# Designing a minibinder against a DUF2529 domain-containing protein

Target sequence: MIPIFTTQLMGRVKAVREKEEEFEDAARLLAQALVGEGTIYVYGCRELRGVTAEAEYGTDRDERIKPLTQDNLSELTPADRVLLFAPFTNDGEACRMATKLHIQGVPFASVSNFHDEQDASFSLADLHIDFESDIGLVPDEEGNRSGYPTSIIGLYTYFCIMLTVKEIMSEY

Starting binder: MDPVRKVLYLFKIGDPEEIKAVRELYDRLSAEARAANGGKDSPEDLLAVLSRLIQEIRRYKKR

Modelled complex:
């Protein structure tokens, strides 16, 4: 039901909004690229691919904030920074990307729901932001859940971080 | 804008002795870049110097 979904989603957005210090810490890490000669790259796994599309096509897109792709991955240097989105900390694609970035010496922040069964690659990120949004927001008559908010909360978090980067670069 | 002030902000560096150390390192890296460029500053050298400064601060803080 749409009213239930809307109310629950607004509650999740409000909760994630409270992570202001975590957004600032991620933004400070990413801004290290822009203060120097680097670029910020954005990579979204699974349903978080919308974040990558926002970086590439969105109205807010910036020449120094680019999608991370197969074509440019090998070109990254230690001056660059990556923002890596996934549904969970143990997502296979995210873990593989984290390992590649570590080997290339590229610092990154990860954003995902925390999973108890972590992969060893979790410790490779400079920092991690937990969505705390891993439950469907609408129960059905059988007790099953739907309306998993991951992609929406991912995009919201992306904007919170990137707007903070913009503020840092314009003032500090 | 003072680019060293921005770097200090990114790493939450507020201790006067640490600030002095960061500025001294920046001055050394800048002088090296100028020497390699015939005594001339350039925008590309500045960004490279700042990237090197950031890299050095990260190594220190990982200890």
């Amino acid at each position: 039901m749409i009213p239930i979904f809307t109310t629950q989603l607004m509650g999740r957005v409000k909760a994630v909004r409270e992570k202001e210090e975590e957004f600032e810490d991620a933004a400070r890490l990413l801004a290290q690229a822009l203060v120097g000669e680097g670029t910020i790259y954005v990579y979204g796994c699974r349903e978080l691919r919308g974040v990558t599309a926002e970086a590439e096509y969105g109205t807010d897109r910036d020449e120094r904030i680019k999608p991370l792709t197969q074509d440019n991955l090998s070109e990254l240097t230690p001056a660059d920074r990556v923002l890596l989105f996934a549904p969970f900390t143990n997502d296979g694609e995210a873990c593989r990307m984290a390992t590649k970035l570590h080997i290339q010496g590229v610092p990154f922040a990860s954003v995902s729901n925390f999973h108890d069964e972590q992969d060893a690659s979790f410790s490779l990120a400079d920092l991690h932001i937990d969505f705390e949004s891993d439950i469907g927001l609408v129960p059905d008559e059988e007790g099953n859940r739907s309306g998993y908010p991951t992609s929406i909360i991912g995009l919201y978090t992306y904007f919170c971080i990137m707007l903070t980067v913009k503020e840092i670069m314009s003032e500090y | 804008m003072d680019p060293v002030r921005k770097v200090l902000y990114l790493f939450k560096i507020g201790d006067p002795e640490e600030i002095k150390a960061v500025r001294e390192l920046y001055d050394r890296l800048s002088a090296e870049a100028r020497a390699a460029n015939g005594g001339k500053d350039s925008p590309e050298d500045l960004l490279a110097v700042l990237s090197r400064l950031i890299q050095e601060i990260r190594r220190y803080k990982k200890r």

All structures and effects below were computed, not measured, with each outcome drawn from a comparison of predicted interfaces.

## Design 1

K6->A + F11->M + I54->R was predicted to impair binding severely, and no reliable complex emerged. In the starting binder, K6 lay against target V35, M169 and Y172 and hydrogen-bonded to the backbone of the last two. Binder F11 and I54 both met target Q32, with I54 also covering V35. Shortening one side chain and charging another beside this valine plausibly spoiled a nonpolar patch.

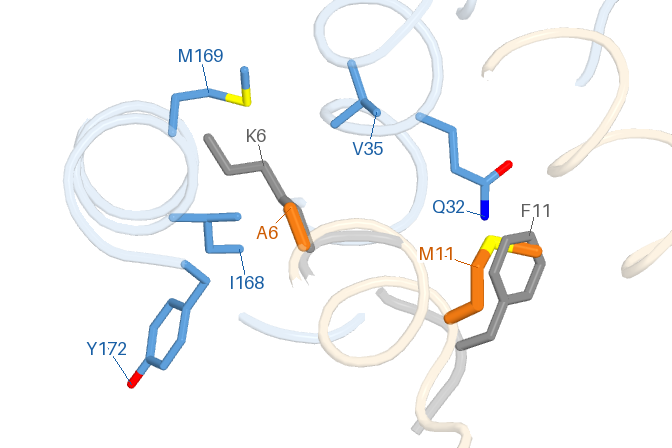
K6->A and F11->M overlaid on the earlier pose near target Q32, V35, M169 and Y172, with old side chains gray, new ones orange and target residues blue. Throughout, dashed lines are the polar contacts of just the one model drawn; some don't hold up in repeat predictions, and the text doesn't count them.

## Design 2

M1->F + K12->Y + A48->R also greatly impaired predicted binding, leaving the binder's placement uncertain. Binder K12 had formed a salt bridge with target D25, which neutral tyrosine cannot reproduce. That is a plausible cost, although added bulk at binder M1 (against target Y172) or A48 (grazing target E37) could also have mattered.

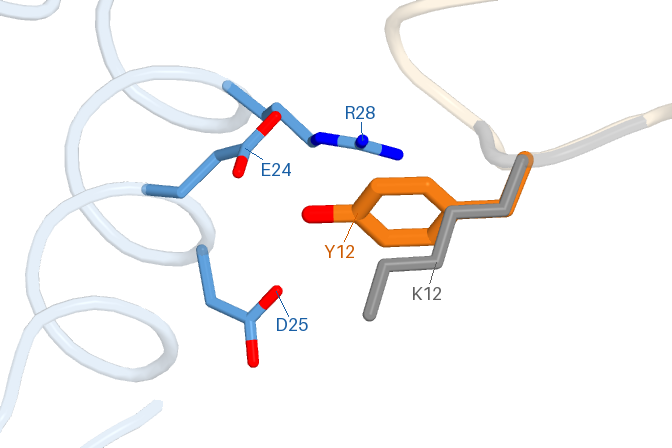
K12->Y overlaid on the earlier pose near target E24, D25 and R28.

## Design 3

L47->R + S51->T was predicted to improve binding and became the current lead. Binder L47 had simply rested on the target's G36 and E37 loop. Arginine kept those contacts and added hydrogen bonds to the backbone of L34 and G36, despite the nearby positive charge of target R64. Backbone carbonyls at a helix end are natural partners for arginine.

Binder T51 preserved the serine's hydrogen bond to the target E37 backbone, while its side chain now met A79 instead of E37. Either substitution may have helped, even as binder K6 lost its packing against target M169.

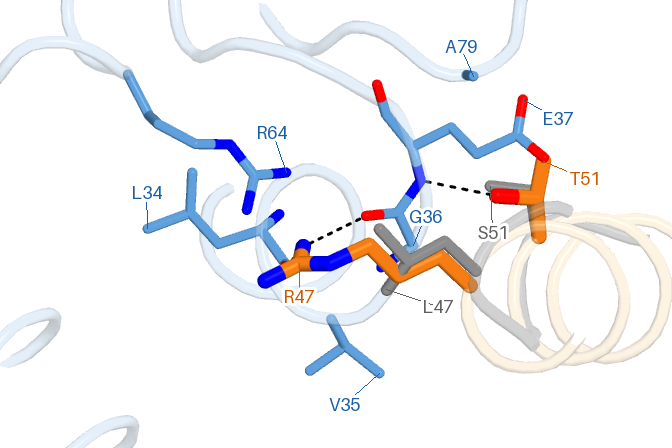
L47->R and S51->T beside target L34, G36, E37, R64 and A79.

## Design 4

M1->W + R47->N + A48->N was predicted to impair binding sharply. Binder N47 still touched target G36 and E37 but made neither of arginine's backbone hydrogen bonds, perhaps for lack of reach. Binder position 48 also lost a backbone hydrogen bond to target E37, and W1 only brushed target Y172.

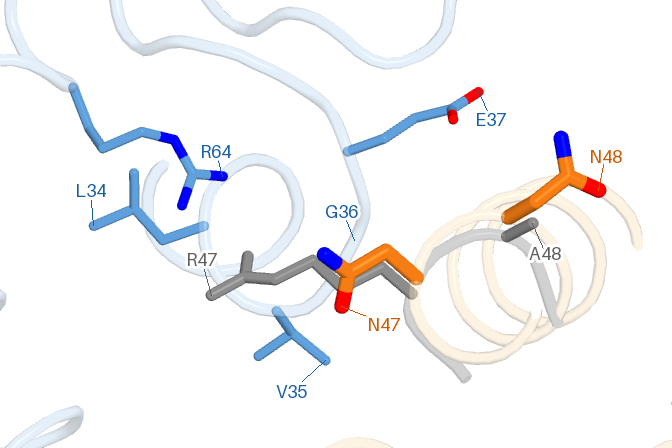
R47->N and A48->N beside target L34, G36, E37 and R64.

## Design 5

With F11->L + R58->K, predicted binding was heavily impaired. Binder L11 met target Q32 as phenylalanine had. K58 kept its positive charge near target R81 and hydrogen-bonded to Q32, but gave up arginine's salt bridge with D126 and its contact with P107. Binder R47 also lost its bond to target G36, and I54 its contact with V35, suggesting that the disturbance spread along the third helix.

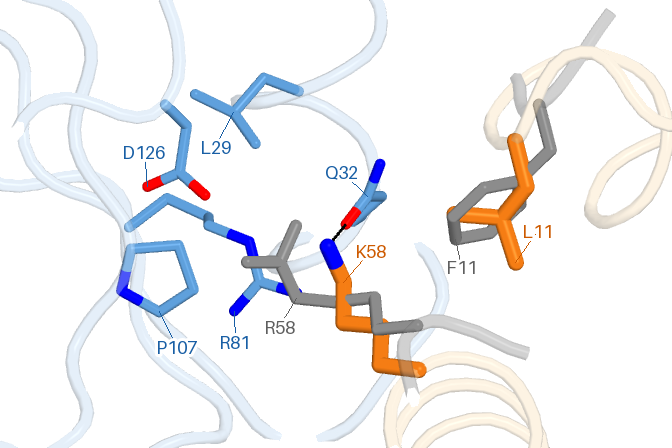
R58->K and F11->L among target Q32, R81, P107 and D126.

## Design 6

D2->R + P3->H + R58->Y left predicted binding essentially unchanged, so it was not carried forward. Binder positions 2 and 3 had no lasting target contact before or after. Y58 kept the contact with target P107, hydrogen-bonded to D126 and removed a positive charge from beside R81. Binder K62 took over the D126 salt bridge, which may have compensated for the missing arginine.

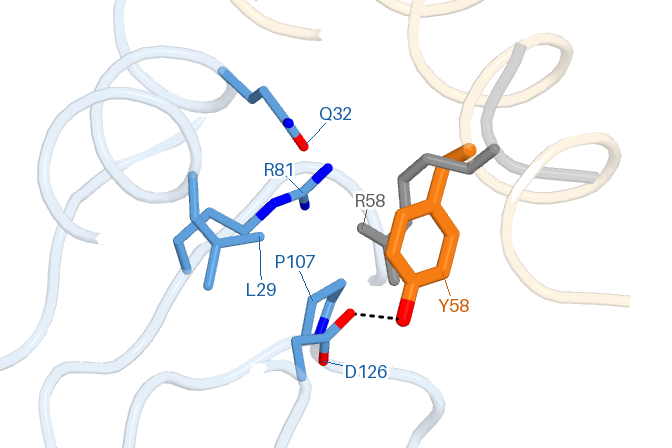
R58->Y near target R81, P107 and D126.

## Design 7

L10->V + F11->Y + I54->S was predicted to impair binding substantially. Binder V10 kept leucine's neighbours, target R28, A31, Q32 and V35, and Y11 added a hydrogen bond to target R81. However, small, polar S54 scarcely reached target Q32 and V35, so thinner nonpolar coverage is a likely explanation. Binder R47 also lost its bond to target G36, and T51 left A79, although K6 regained M169.

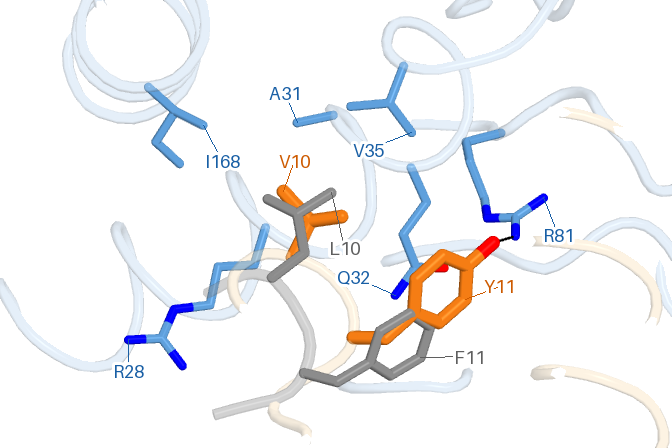
L10->V and F11->Y near target R28, A31, Q32, V35 and R81.

## Design 8

R47->L + R58->Y was predicted to impair binding drastically, with no dependable docking arrangement. Tyrosine at binder position 58 had been tolerated in design 6, so suspicion fell on leucine, whose side chain cannot hydrogen-bond to the target's L34 and G36 backbone. Yet the starting binder docked with L47, so the combination probably mattered.

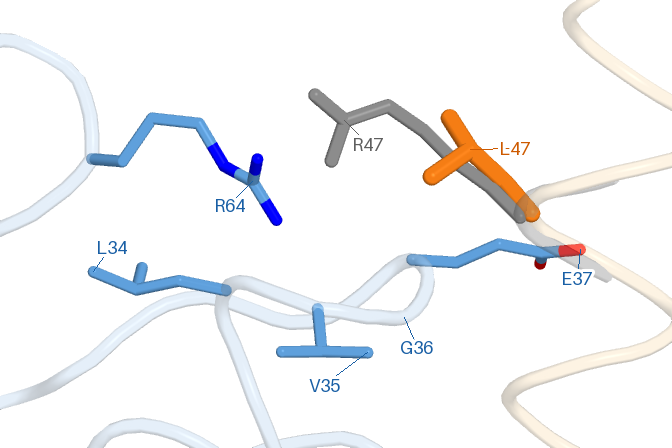
R47->L overlaid on the earlier pose near target L34, G36, E37 and R64.

## Design 9

K6->L + R52->E + Q55->H made no appreciable difference to predicted binding and was not kept. Binder L6 traded lysine's hydrogen bond to the target M169 backbone for nonpolar contact with that residue, while still meeting V35 and Y172. Binder position 52 stayed clear of the target, and H55 lost glutamine's faint contact with target P78 and A79.

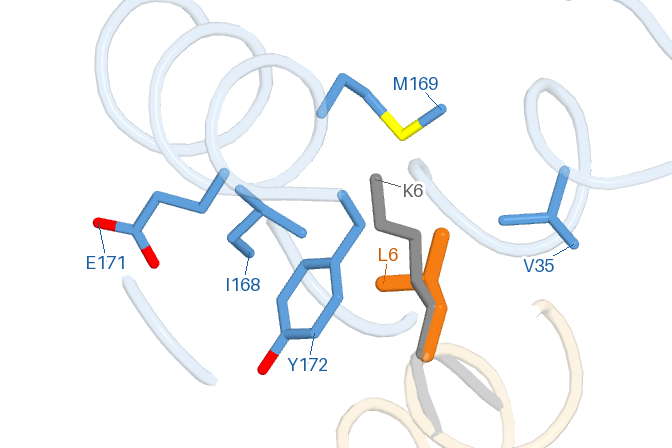
K6->L against target V35, M169 and Y172.

## Design 10

K6->I + D45->L + Q55->Y improved predicted binding, replacing design 3 as the current lead. Binder I6 lay against target V35 and Y172, without lysine's backbone hydrogen bond. Y55 settled onto target P78, which glutamine had only skimmed, and aromatic rings often pair well with proline. Binder position 45 made no persistent target contact with either residue. The proline contact is an appealing explanation, but no design separated the three substitutions.

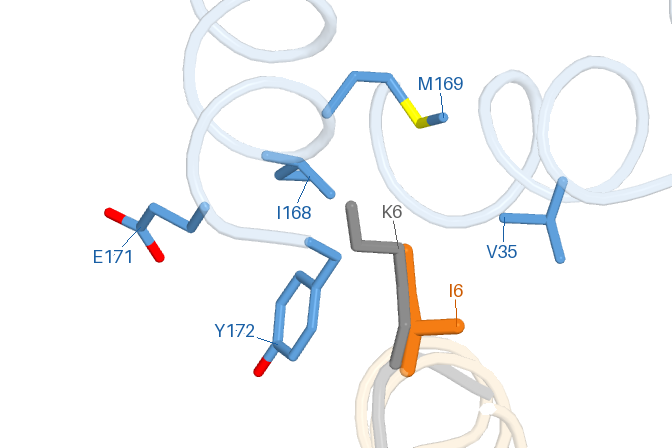
K6->I near target V35, M169 and Y172.

## Design 11

P3->H + R28->K + R58->Y had little effect on predicted binding, and the current lead stood. Binder H3 gained a hydrogen bond to target Y172, while binder position 28 remained outside the interface. As in design 6, Y58 met target P107 and D126, and binder K62 supplied the salt bridge, again suggesting an even exchange.

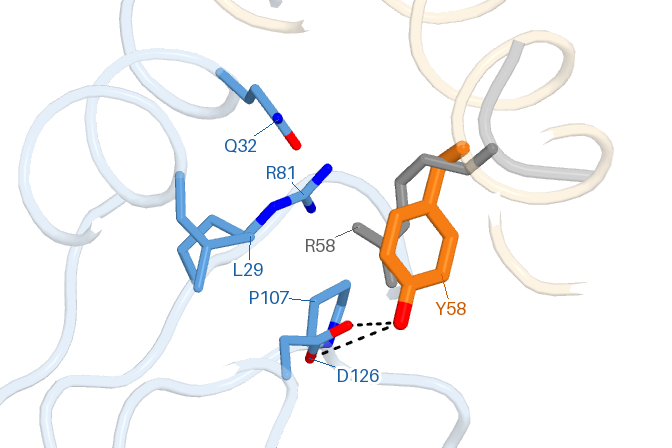
R58->Y beside target R81, P107 and D126.

## Design 12

D2->R + Y26->F was predicted to leave binding about the same and was set aside. Unlike the aspartate, binder R2 reached the target, lying against Y172 and hydrogen-bonding to the backbone of E171 and Y172. Binder position 26 stayed out of contact. Bonds between two potentially flexible chain ends may be worth little.

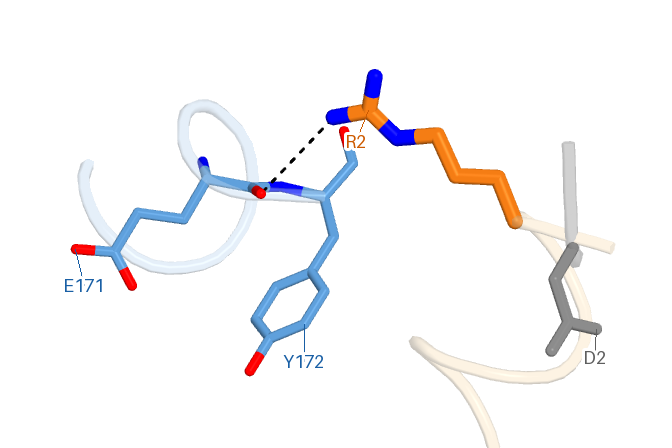
R2 from the D2->R substitution beside target E171 and Y172.

## Design 13

L10->F + R47->E + R63->K badly impaired predicted binding, and no trustworthy complex formed. Phenylalanine may have crowded the site binder L10 filled among target R28, A31, Q32 and V35. Glutamate could not replace binder R47 as a donor to the target G36 backbone, and might have been repelled by E37. Binder R63 had made no stable target contact.

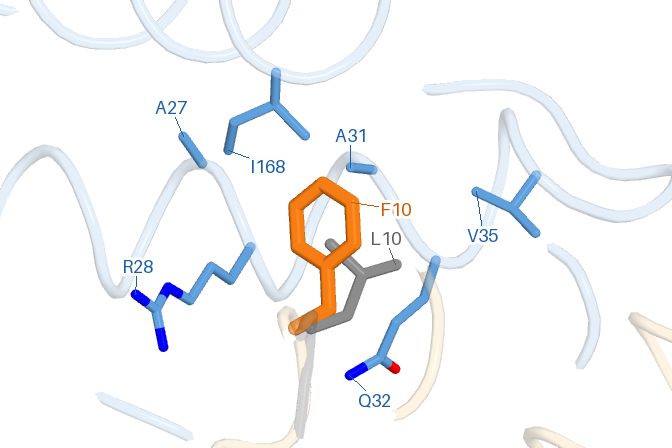
L10->F overlaid on the earlier pose near target R28, A31, Q32 and V35.

## Design 14

R47->L + A48->I + R58->V was predicted to impair binding by a wide margin. Binder L47 touched target G36 without arginine's hydrogen bond, and I48, like alanine, only grazed target E37. Short V58 lost target P107 and D126 and hardly reached Q32 and R81. Two polar anchors had gone together, so either loss could have been responsible.

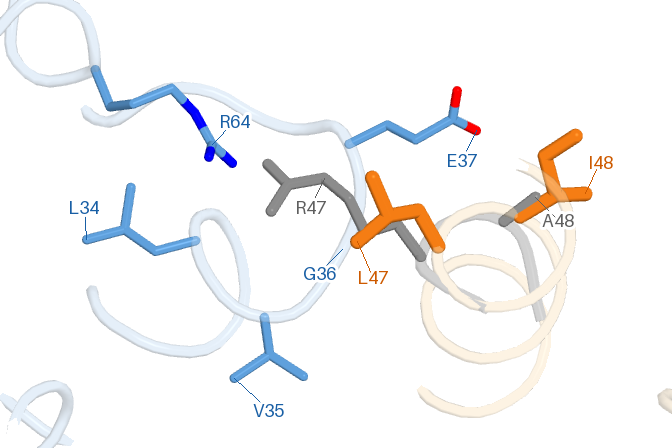
R47->L and A48->I near target G36, E37 and R64.

## Design 15

Under V7->Y + R47->N + I54->S, predicted binding was strongly impaired. Binder Y7 made fuller contact with target V35 than valine had, but N47 exchanged the bond to target G36 for contact with E37. S54 left target Q32 and V35 and hydrogen-bonded to R81, while binder Y9 lost a hydrogen bond to target R28. The new contacts apparently could not offset these losses.

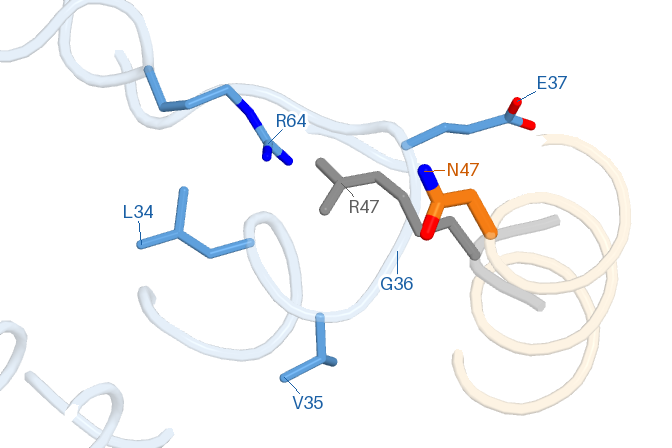
R47->N beside target G36, E37 and R64.

## Design 16

P3->H + K40->E was predicted to be roughly neutral for binding and was not adopted. Binder H3 only just reached target Y172, where proline had made no lasting contact. The charge reversal at binder position 40 lay outside the interface, consistent with the lack of effect.

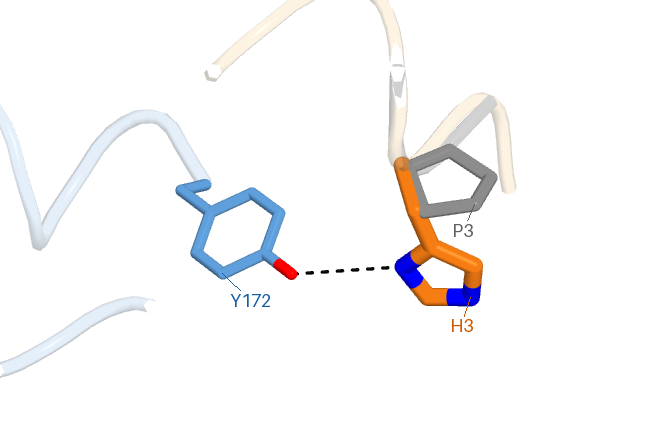
P3->H near target Y172.

## What this target wants from a binder

Design 10 was the best overall, with a confidently modelled interface and better predicted binding than the start. It carried K6->I + D45->L + L47->R + S51->T + Q55->Y.

Final binder: MDPVRIVLYLFKIGDPEEIKAVRELYDRLSAEARAANGGKDSPELLRAVLTRLIYEIRRYKKR

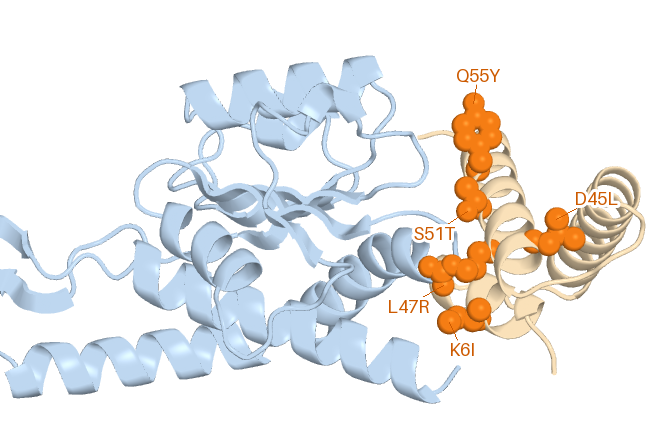
The final complex, with the target pale blue, the binder pale orange and side chains that differ from the start shown as orange spheres.

The predictions favored nonpolar coverage of target V35 by binder I6, L10, L50 and I54, with F11 against target Q32. On the binder's first helix, Y9 hydrogen-bonded to target E24 and R28, and the nearby K12 paired with target D25.

On the binder's third helix, they favored arginine at 47 for the target G36 backbone, threonine at 51 for E37 and A79, and tyrosine at 55 for P78. Binder position 58 suited a large side chain reaching target P107 and D126, either arginine or tyrosine backed by K62.

The predictions argued against replacing binder R47, putting serine or arginine at 54, using lysine or valine at 58, or removing the K12 charge. Extra contacts from binder positions 2 and 3 brought no clear gain. Every design combined substitutions, so these individual preferences remain inferences.